# Editing a minibinder against a GIY-YIG nuclease family protein

The target is a GIY-YIG nuclease family protein.

Target sequence: MKSYILVLKLHKKIKIRVGKLGEILFLPGTYLYIGSGRKYLHARIKRHLRKNKRLRWHIDYLTASQYVEVVKIFVSKLEEEELVQKILNKFGSQILPVKGFGSSDSTFHSHLFYTPDFIEDYLHSFVNPLTL

Starting binder: NKEREKKKARTAREIRNTIEQILQAIKVLGKKLRELEELLAAGSKTTKEEISEQKRRIKHVEQYIREFLGFLAEKIAEYRALQ

Structure prediction before any mutation:
């Protein structure tokens, strides 16, 4: 498996300063984060589950918050950008990108999406759930 | 003085990014409204549940836009206070 999706539940409206992106408004609800790890995939996923960590990546600022819970994880054999493209193709009219998040070296505007609609059931059609 | 100018530049970037997020949400709203029109035009092929769910999705995007408009107003006020 080369890439993963974190399904994040945000329990409260919060503002977070995410490194050089600056202050970002996060609404309560569900977010999808797409990342990669190849040979470090499980270690990176375990890092996302910890609250006490150095803030290195954009996603660390979000997952370190006490108001954010990782509620589900999916894995994929696709490369990270291929997985982002597939998500956009399937759900682009239903999800809202968090501009610039996780995408400094990417052709895409974002790797984090706010999902105002419940789409988790549709994810099972092309990505595999992971149990840690 | 240099710290103040850095804050102004950061706040200006935050304003621009917030505007872009609102514009994207407006595009999504427009698409969902067109999809609602198509559901209504299909007549008996569309269920009341499908129409109700699409209306709920539209309302959720409207709320997203309202929240981000409020955030934009806050950021504009911050920028003006730094002048």
């Amino acid at each position: 498996m080369k890439s993963y999706i974190l399904v994040l539940k945000l329990h409260k409206k919060i503002k977070i300063r995410v490194g050089k992106l600056g202050e970002i408004l996060f609404l309560p609800g569900t977010y999808l984060y797409i990342g990669s790890g190849r040979k470090y995939l499980h270690a990176r996923i375990k890092r996302h589950l910890r609250k006490n960590k150095r803030l290195r990546w954009h996603i660390d600022y979000l997952t370190a918050s006490q108001y954010v819970e990782v509620v589900k994880i999916f894995v994929s054999k696709l490369e990270e950008e291929e997985l982002v493209q597939k998500i956009l193709n399937k759900f682009g009219s239903q999800i809202l990108p968090v501009k610039g998040f996780g995408s400094s070296d990417s052709t895409f505007h974002s790797h984090l999406f706010y999902t105002p609609d419940f789409i988790e059931d549709y994810l099972h059609s092309f990505v595999n759930p992971l149990t840690l | 003085n240099k710290e103040r100018e850095k804050k102004k530049a950061r706040t200006a970037r935050e304003i621009r990014n917030t505007i872009e997020q609102i514009l994207q949400a407006i595009k999504v709203l427009g698409k969902k409204l067109r999809e609602l029109e198509e559901l209504l035009a299909a007549g008996s092929k569309t269920t009341k549940e499908e129409i109700s769910e699409q209306k709920r999705r539209i309302k959720h995007v409207e709320q997203y836009i309202r929240e981000f408009l409020g955030f934009l107003a806050e950021k504009i006020a911050e920028y003006r206070a730094l002048q």

All structures and binding effects here are computed rather than measured, so they could be mistaken.

## Round 1: R13K/E78G

The binder with R13K/E78G should bind about as avidly as the starting design, which remains the reference. On the binder's first helix, R13 only grazes target K20, while lysine hydrogen-bonds to that residue's backbone. On the second helix, glycine removes a negative charge near target E23. Both look helpful, but binder H60 loses its hydrogen bond to target Y114, and no net gain emerges.

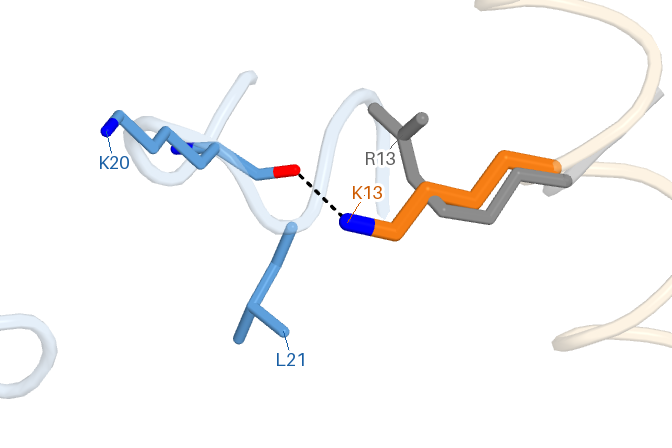
R13K beside target K20 and L21, with the old side chain gray, the new one orange and target residues blue, as in all the close-ups. Only one of the repeated predictions is pictured each time, with dashes for its possible hydrogen bonds; a bond that most other predictions lack is treated as absent in the text.

## Round 2: A25L/E67K

Here A25L/E67K is predicted to lower binding sharply, so it is dropped. Leucine in the first helix rests against target L96, which alanine hardly reaches. In the second helix, lysine keeps E67's contact with target L27 but gives up the salt bridge to target K13. Charge reversal is a plausible culprit, though binder Y64 also shifts off target L96, and the leucine could share the blame.

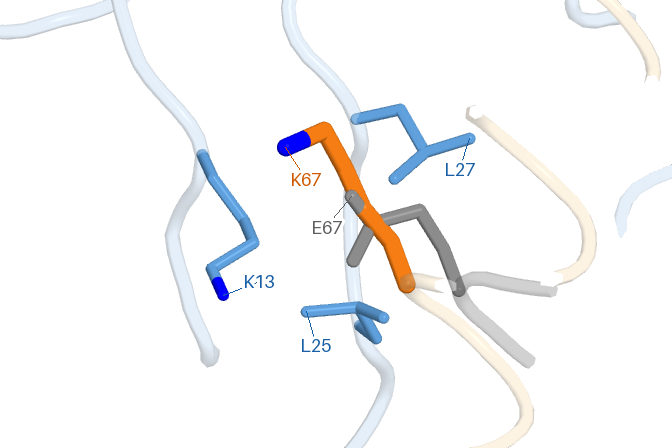
E67K with target K13, L25 and L27.

## Round 3: E20W/Q24L

The E20W/Q24L variant is expected to bind better, and it becomes the reference. Both positions lie on the first helix. E20 forms a salt bridge with target K99, whereas tryptophan spreads across target P97, K99 and H109. Leucine keeps glutamine's contact with target P97 using a nonpolar side chain, and binder N17 and Q21 now engage target K99 too.

A broad ring suits proline and the hydrocarbon stretch of lysine, so covering this patch may be worth more than an exposed ion pair. This round cannot divide the credit between the edits.

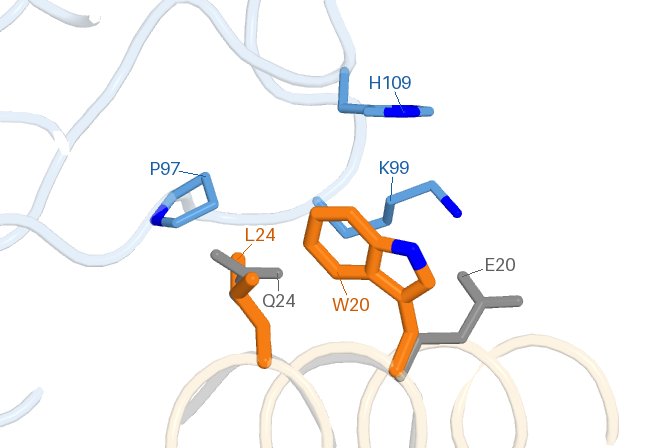
E20W and Q24L with target P97, K99 and H109.

## Round 4: Y64W/F68D

Y64W/F68D, applied to this binder, yields a much looser predicted binder and is discarded. In the reference, Y64 on the second helix lies against target L27, L96 and Y114, and F68 covers target L25 and L27. The variant has no reliable pose from which to read new contacts. Tryptophan may be too bulky, and aspartate puts a charge against leucines; either could be disruptive.

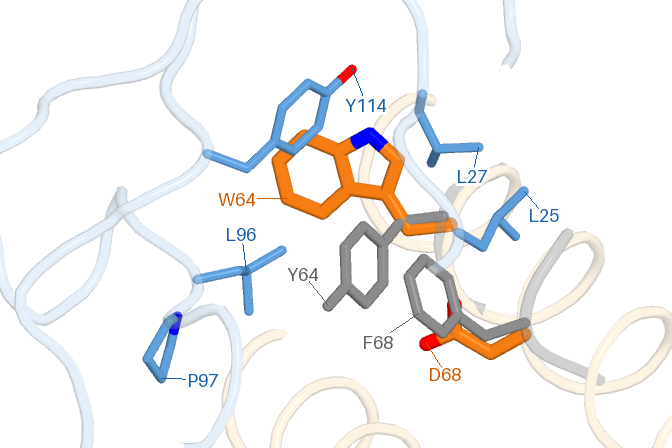
Y64W and F68D laid onto the earlier design's pose, with target L25, L27, L96, P97 and Y114.

## Round 5: E53Q/R56H

Against the reference, E53Q/R56H is predicted to leave binding essentially unchanged, and it is not kept. Neither second-helix position holds a steady target contact before or after the edits. R56 pairs with target D117 in the starting model but not in this reference, which suggests that the bridge is easily given up.

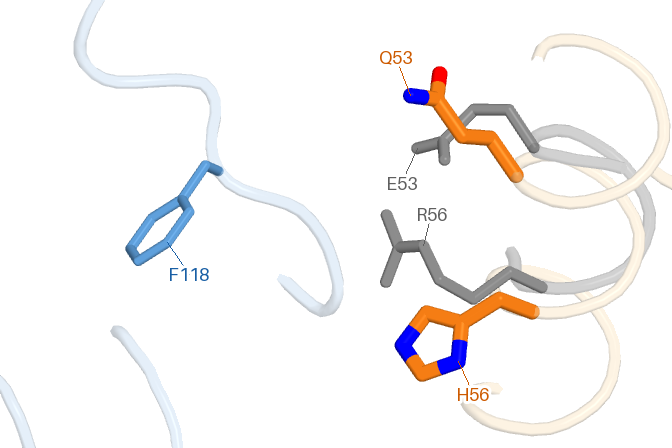
R56H and E53Q with target F118.

## Round 6: Y64W/K75M

What is modeled in this case is Y64W/K75M, and it appears to impair binding severely, so the reference stands. Methionine cannot make binder K75's salt bridge to target E23, although it also removes a positive charge near target R17. Again, no trustworthy pose emerges. Y64W is common to this round and round 4, which casts suspicion on the larger ring without isolating it.

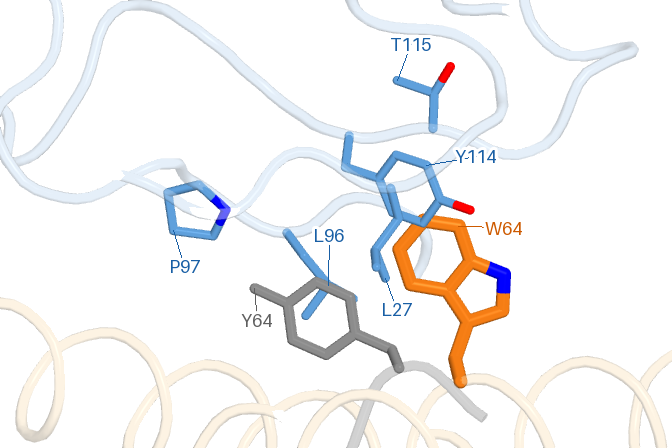
Y64W laid onto the earlier design's pose, with target L27, L96, P97, Y114 and T115.

## Round 7: W20E/E67W

The binder with W20E/E67W should bind far less avidly than the reference, and it is set aside. Glutamate at 20 regains the salt bridge to target K99 but leaves target P97 and H109, while binder L24 also slips off that proline. Tryptophan at 67 touches target K13, L27 and P28, but cannot pair with the lysine's charge. The new surface apparently fails to repay the losses at these two sites.

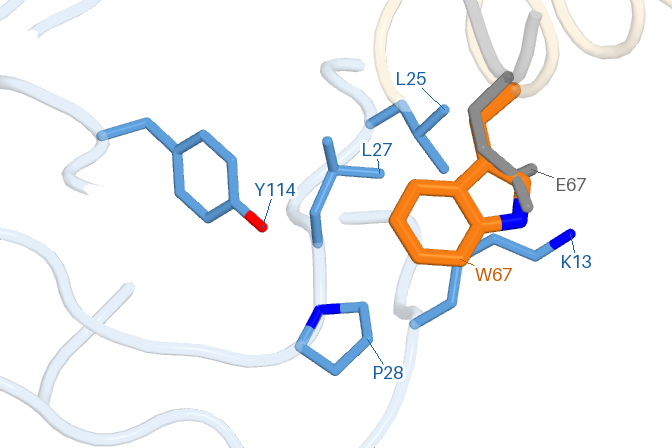
E67W with target K13, L25, L27, P28 and Y114.

## Round 8: K32L/R57F

Here K32L/R57F keeps predicted binding roughly steady and is not carried forward. On the first helix, leucine replaces K32's hydrogen bond to the backbone of target S93 with simple packing, and binder K31 loses touch with that serine. On the second, phenylalanine reaches target Q94 and D117, where R57 has no stable contact. These partners are polar, which may explain why greasier side chains bring no gain.

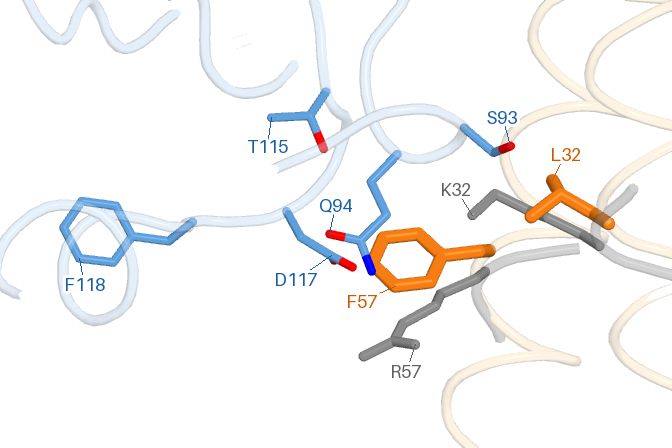
R57F and K32L with target S93, Q94, T115, D117 and F118.

## Round 9: H60N/F68H

The H60N/F68H variant is predicted to bind better and takes over as the reference. H60, on the second helix, has no steady partner in the outgoing reference. Asparagine hydrogen-bonds to target D117 and to the backbone of target P116, a natural job for a small amide. Histidine at 68 keeps a ring against target L25 and L27, and binder R13 gains a hydrogen bond to the backbone of target K20.

The asparagine's new bonds offer the easiest explanation, but the histidine may contribute too.

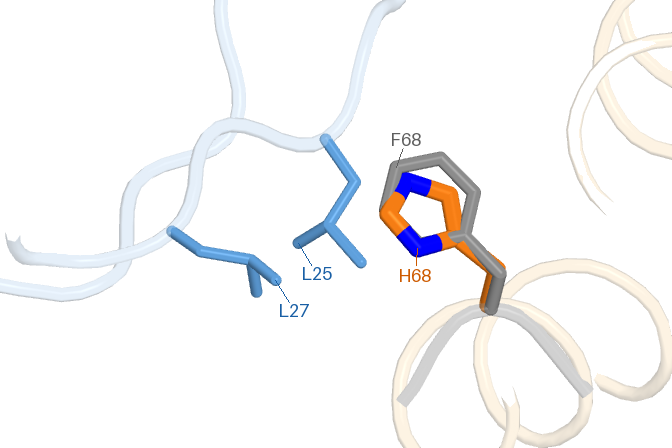
F68H with target L25 and L27.

## Round 10: E14Y/K32R

E14Y/K32R yields a far looser binder in the model and is dropped. E14, on the first helix, forms a salt bridge with target R17, lies against target G22 and E23, and hydrogen-bonds to the latter's backbone. Tyrosine merely rests on target L21 and G22. Arginine at 32 trades the backbone bond at target S93 for a salt bridge to target D117. Since arginine is the conservative edit, losing the glutamate's polar network seems the likelier cause.

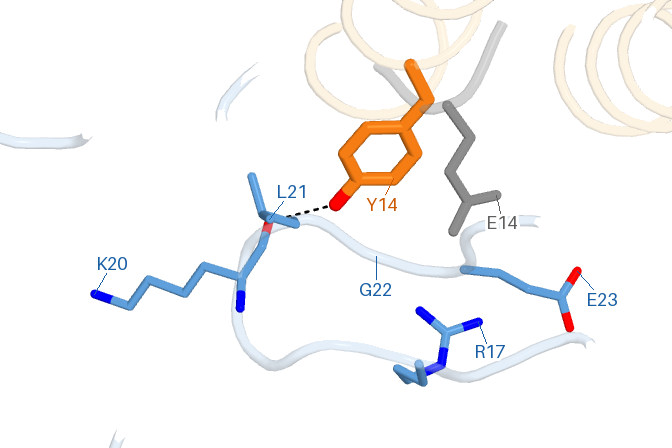
E14Y with target R17, K20, L21, G22 and E23.

## Round 11: W20E/N60D

Against the reference, W20E/N60D is predicted to make a poorer binder, so it is not kept. Glutamate again pairs with target K99 at the expense of the tryptophan's wider coverage. Aspartate at 60 only brushes target P116 and loses the asparagine's hydrogen bonds. It is similar in size, but normally cannot donate a hydrogen bond, and it brings negative charge toward target D117.

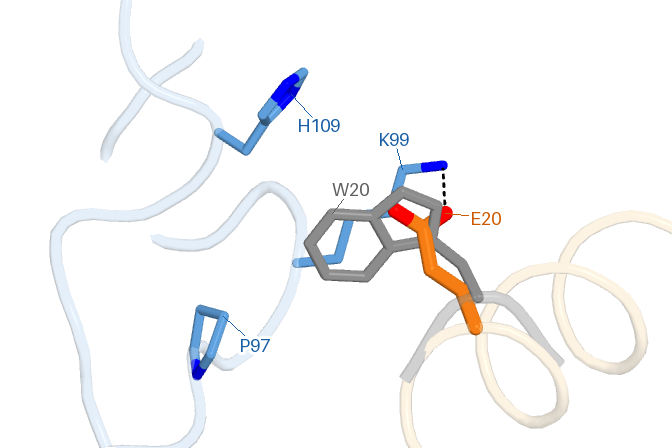
W20E with target P97, K99 and H109.

## Round 12: R13Y/W20Y

Modeled next is R13Y/W20Y, which appears to impair binding and leaves the reference in place. Tyrosine at 13 leans on target L21 instead of bonding to the backbone of target K20. Tyrosine at 20 holds target K99 but not P97 or H109. The smaller ring seems unable to span that patch, though the edit at 13 may also cost something.

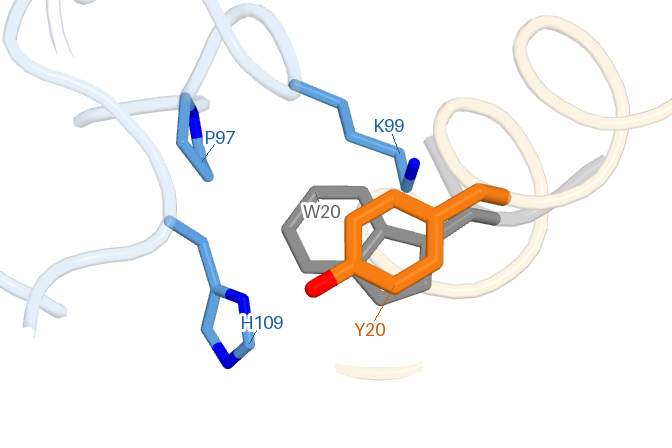
W20Y with target P97, K99 and H109.

## Round 13: W20E/H68F

The binder with W20E/H68F should bind less avidly than the reference, and it is discarded. Phenylalanine at 68 covers target L25 and L27 just as histidine does. Position 20 retreats to target K99 alone, and binder N17 and Q21 stop packing against that lysine. With the contacts at 68 preserved, the missing tryptophan is the more likely cause.

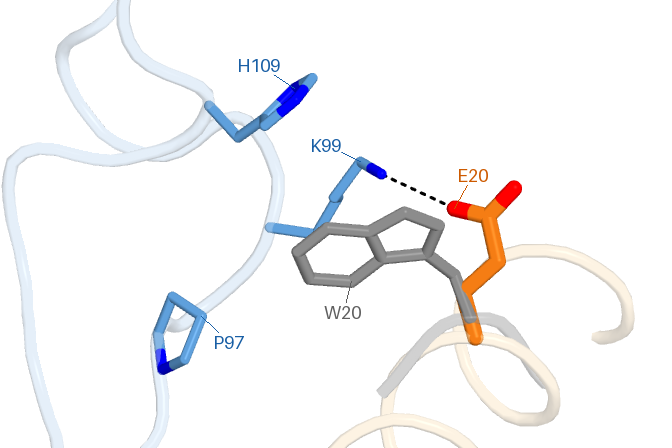
W20E with target P97, K99 and H109.

## Round 14: R10L/Q21L

Here R10L/Q21L lowers predicted binding and is not adopted. Leucine at 10, in the first helix, removes a positive charge near target R17 but makes only glancing contacts. Leucine at 21 skims target P97, giving up Q21's packing on target K99 and its hydrogen bond to that backbone. Binder R56 and N60 also lose their links to target D117. New nonpolar contacts with target L96 and P116 apparently do not compensate.

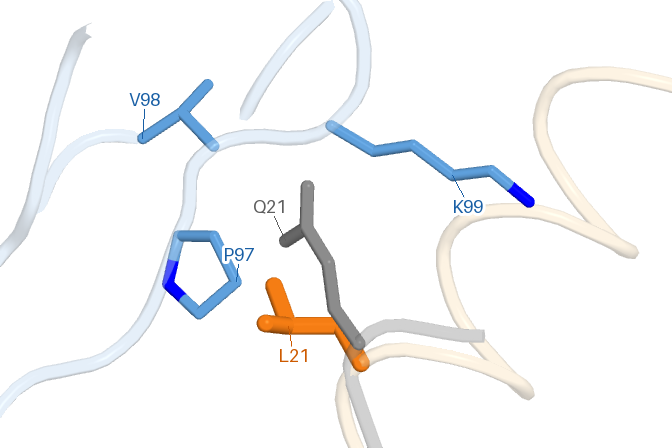
Q21L with target P97, V98 and K99.

## Round 15: R10Y/Q21Y

The R10Y/Q21Y variant is expected to bind worse, so the reference holds. Tyrosine at 10 finds no lasting partner. Tyrosine at 21 keeps the packing and backbone hydrogen bond at target K99 and adds target V98, while binder F71 loses target I24. These contacts do not clearly explain the decline, and they show that a lost bond at 21 cannot account for both this round and round 14.

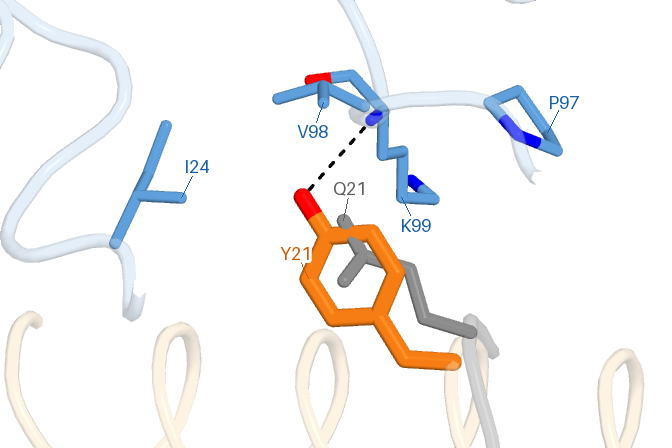
Q21Y with target I24, P97, V98 and K99.

## Round 16: W20E/N60H

W20E/N60H yields a looser predicted binder and is dropped. Both edits restore starting residues. Glutamate pairs with target K99 but leaves target P97 and H109 uncovered, and histidine rests on target P116 without the asparagine's hydrogen bonds. Either loss could matter. Round 7 is the only W20E variant so far with a large predicted drop, which suggests that its edit at 67 adds damage of its own.

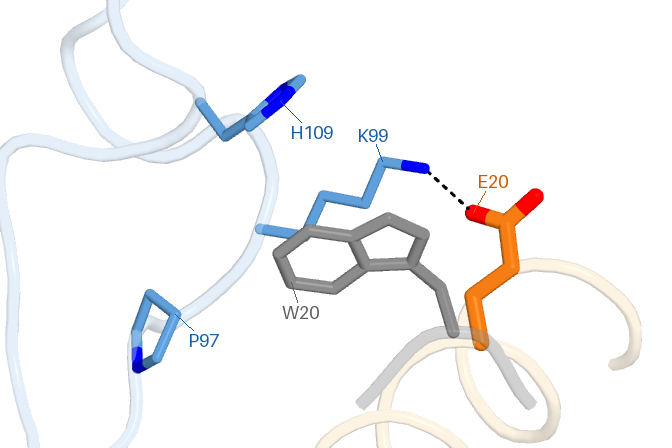
W20E with target P97, K99 and H109.

## Round 17: R10G/V28L

Against the reference, R10G/V28L is predicted to leave the binder about as good, and it is not carried forward. Glycine removes the like charge near target R17 and makes no contact itself. Leucine at 28, on the first helix, keeps valine's contact with target L96 and extends to target S93. R10 thus looks dispensable, which points tentatively to position 21 in rounds 14 and 15.

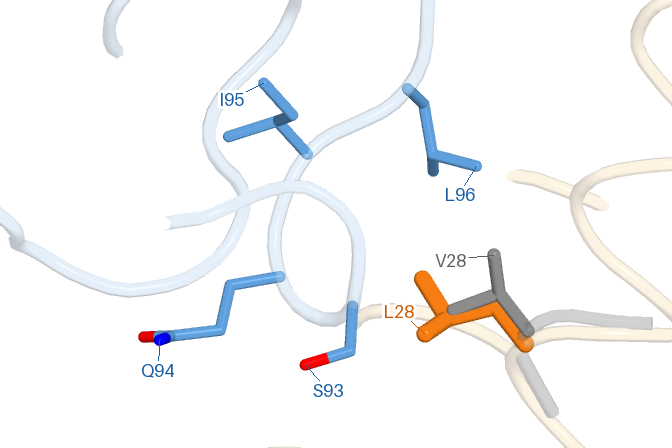
V28L with target S93, Q94, I95 and L96.

## Round 18: R13K/W20D

The pair modeled here is R13K/W20D, and it appears to impair binding, so it is set aside. Lysine at 13 preserves the hydrogen bond to the backbone of target K20. Aspartate at 20 forms a salt bridge with target K99 but misses target P97 and H109. Since R13K is also part of the neutral round 1, the loss of tryptophan is the likely reason.

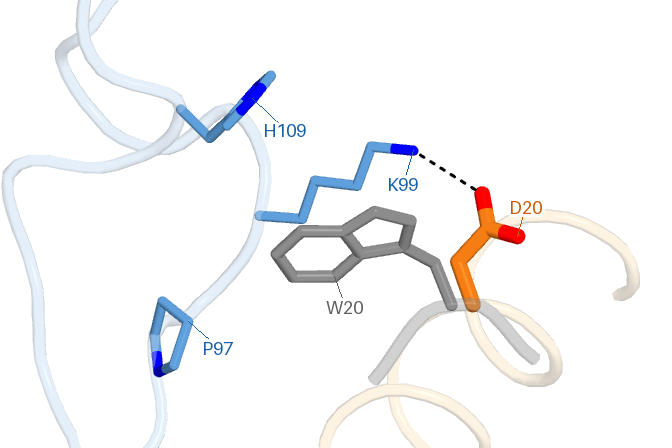
W20D with target P97, K99 and H109.

## Round 19: E14I/E67V

The binder with E14I/E67V should bind far less avidly than the reference, and it is discarded. Isoleucine at 14 touches only target G22, losing the salt bridge to target R17 and the backbone bond at target E23. Valine at 67 sits against target L25 and L27 but abandons target K13. Binder R56 and N60 also let go of target D117. The edits are not separated, but every variant that replaces either glutamate shows a large predicted drop.

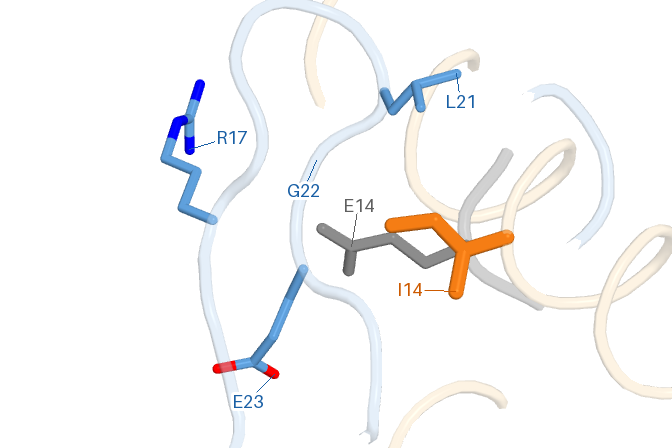
E14I with target R17, L21, G22 and E23.

## What this target wants from a binder

The best design is the round 9 reference, E20W/Q24L/H60N/F68H, which is predicted to bind far better than the start.

Final binder: NKEREKKKARTAREIRNTIWQILLAIKVLGKKLRELEELLAAGSKTTKEEISEQKRRIKNVEQYIREHLGFLAEKIAEYRALQ

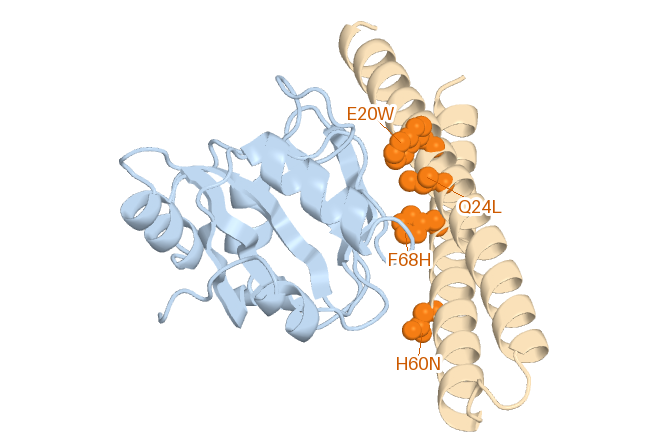
The whole final complex, with the target pale blue, the binder pale orange and side chains that differ from the start shown as orange spheres.

On the first helix, the predictions favor an acid at 14 facing target R17, and tryptophan at 20 spanning target P97, K99 and H109. Variants with glutamate, aspartate or tyrosine at 20 all fare worse than their reference. Beside the tryptophan, the favored design has Q21 bonding to the backbone of target K99 and L24 against target P97.

On the second helix, they favor a small neutral hydrogen-bond donor at 60 for target P116 and D117, tyrosine at 64 against target L27, L96 and Y114, and an acid at 67 for target K13. A ring at 68 covers target L25 and L27. Binder F71 extends that packing, and E74 and K75 pair with target K15 and E23, though these residues' individual worth is untested.

Binder positions 10, 28, 32, 53, 56, 57 and 78 accept some edits with little predicted effect. The models argue against replacing E14 or E67, enlarging Y64 to tryptophan, putting aspartate at 60 or 68, and making Q21 hydrophobic. Because the edits come in pairs, each preference is an inference, best supported where it recurs with different partners.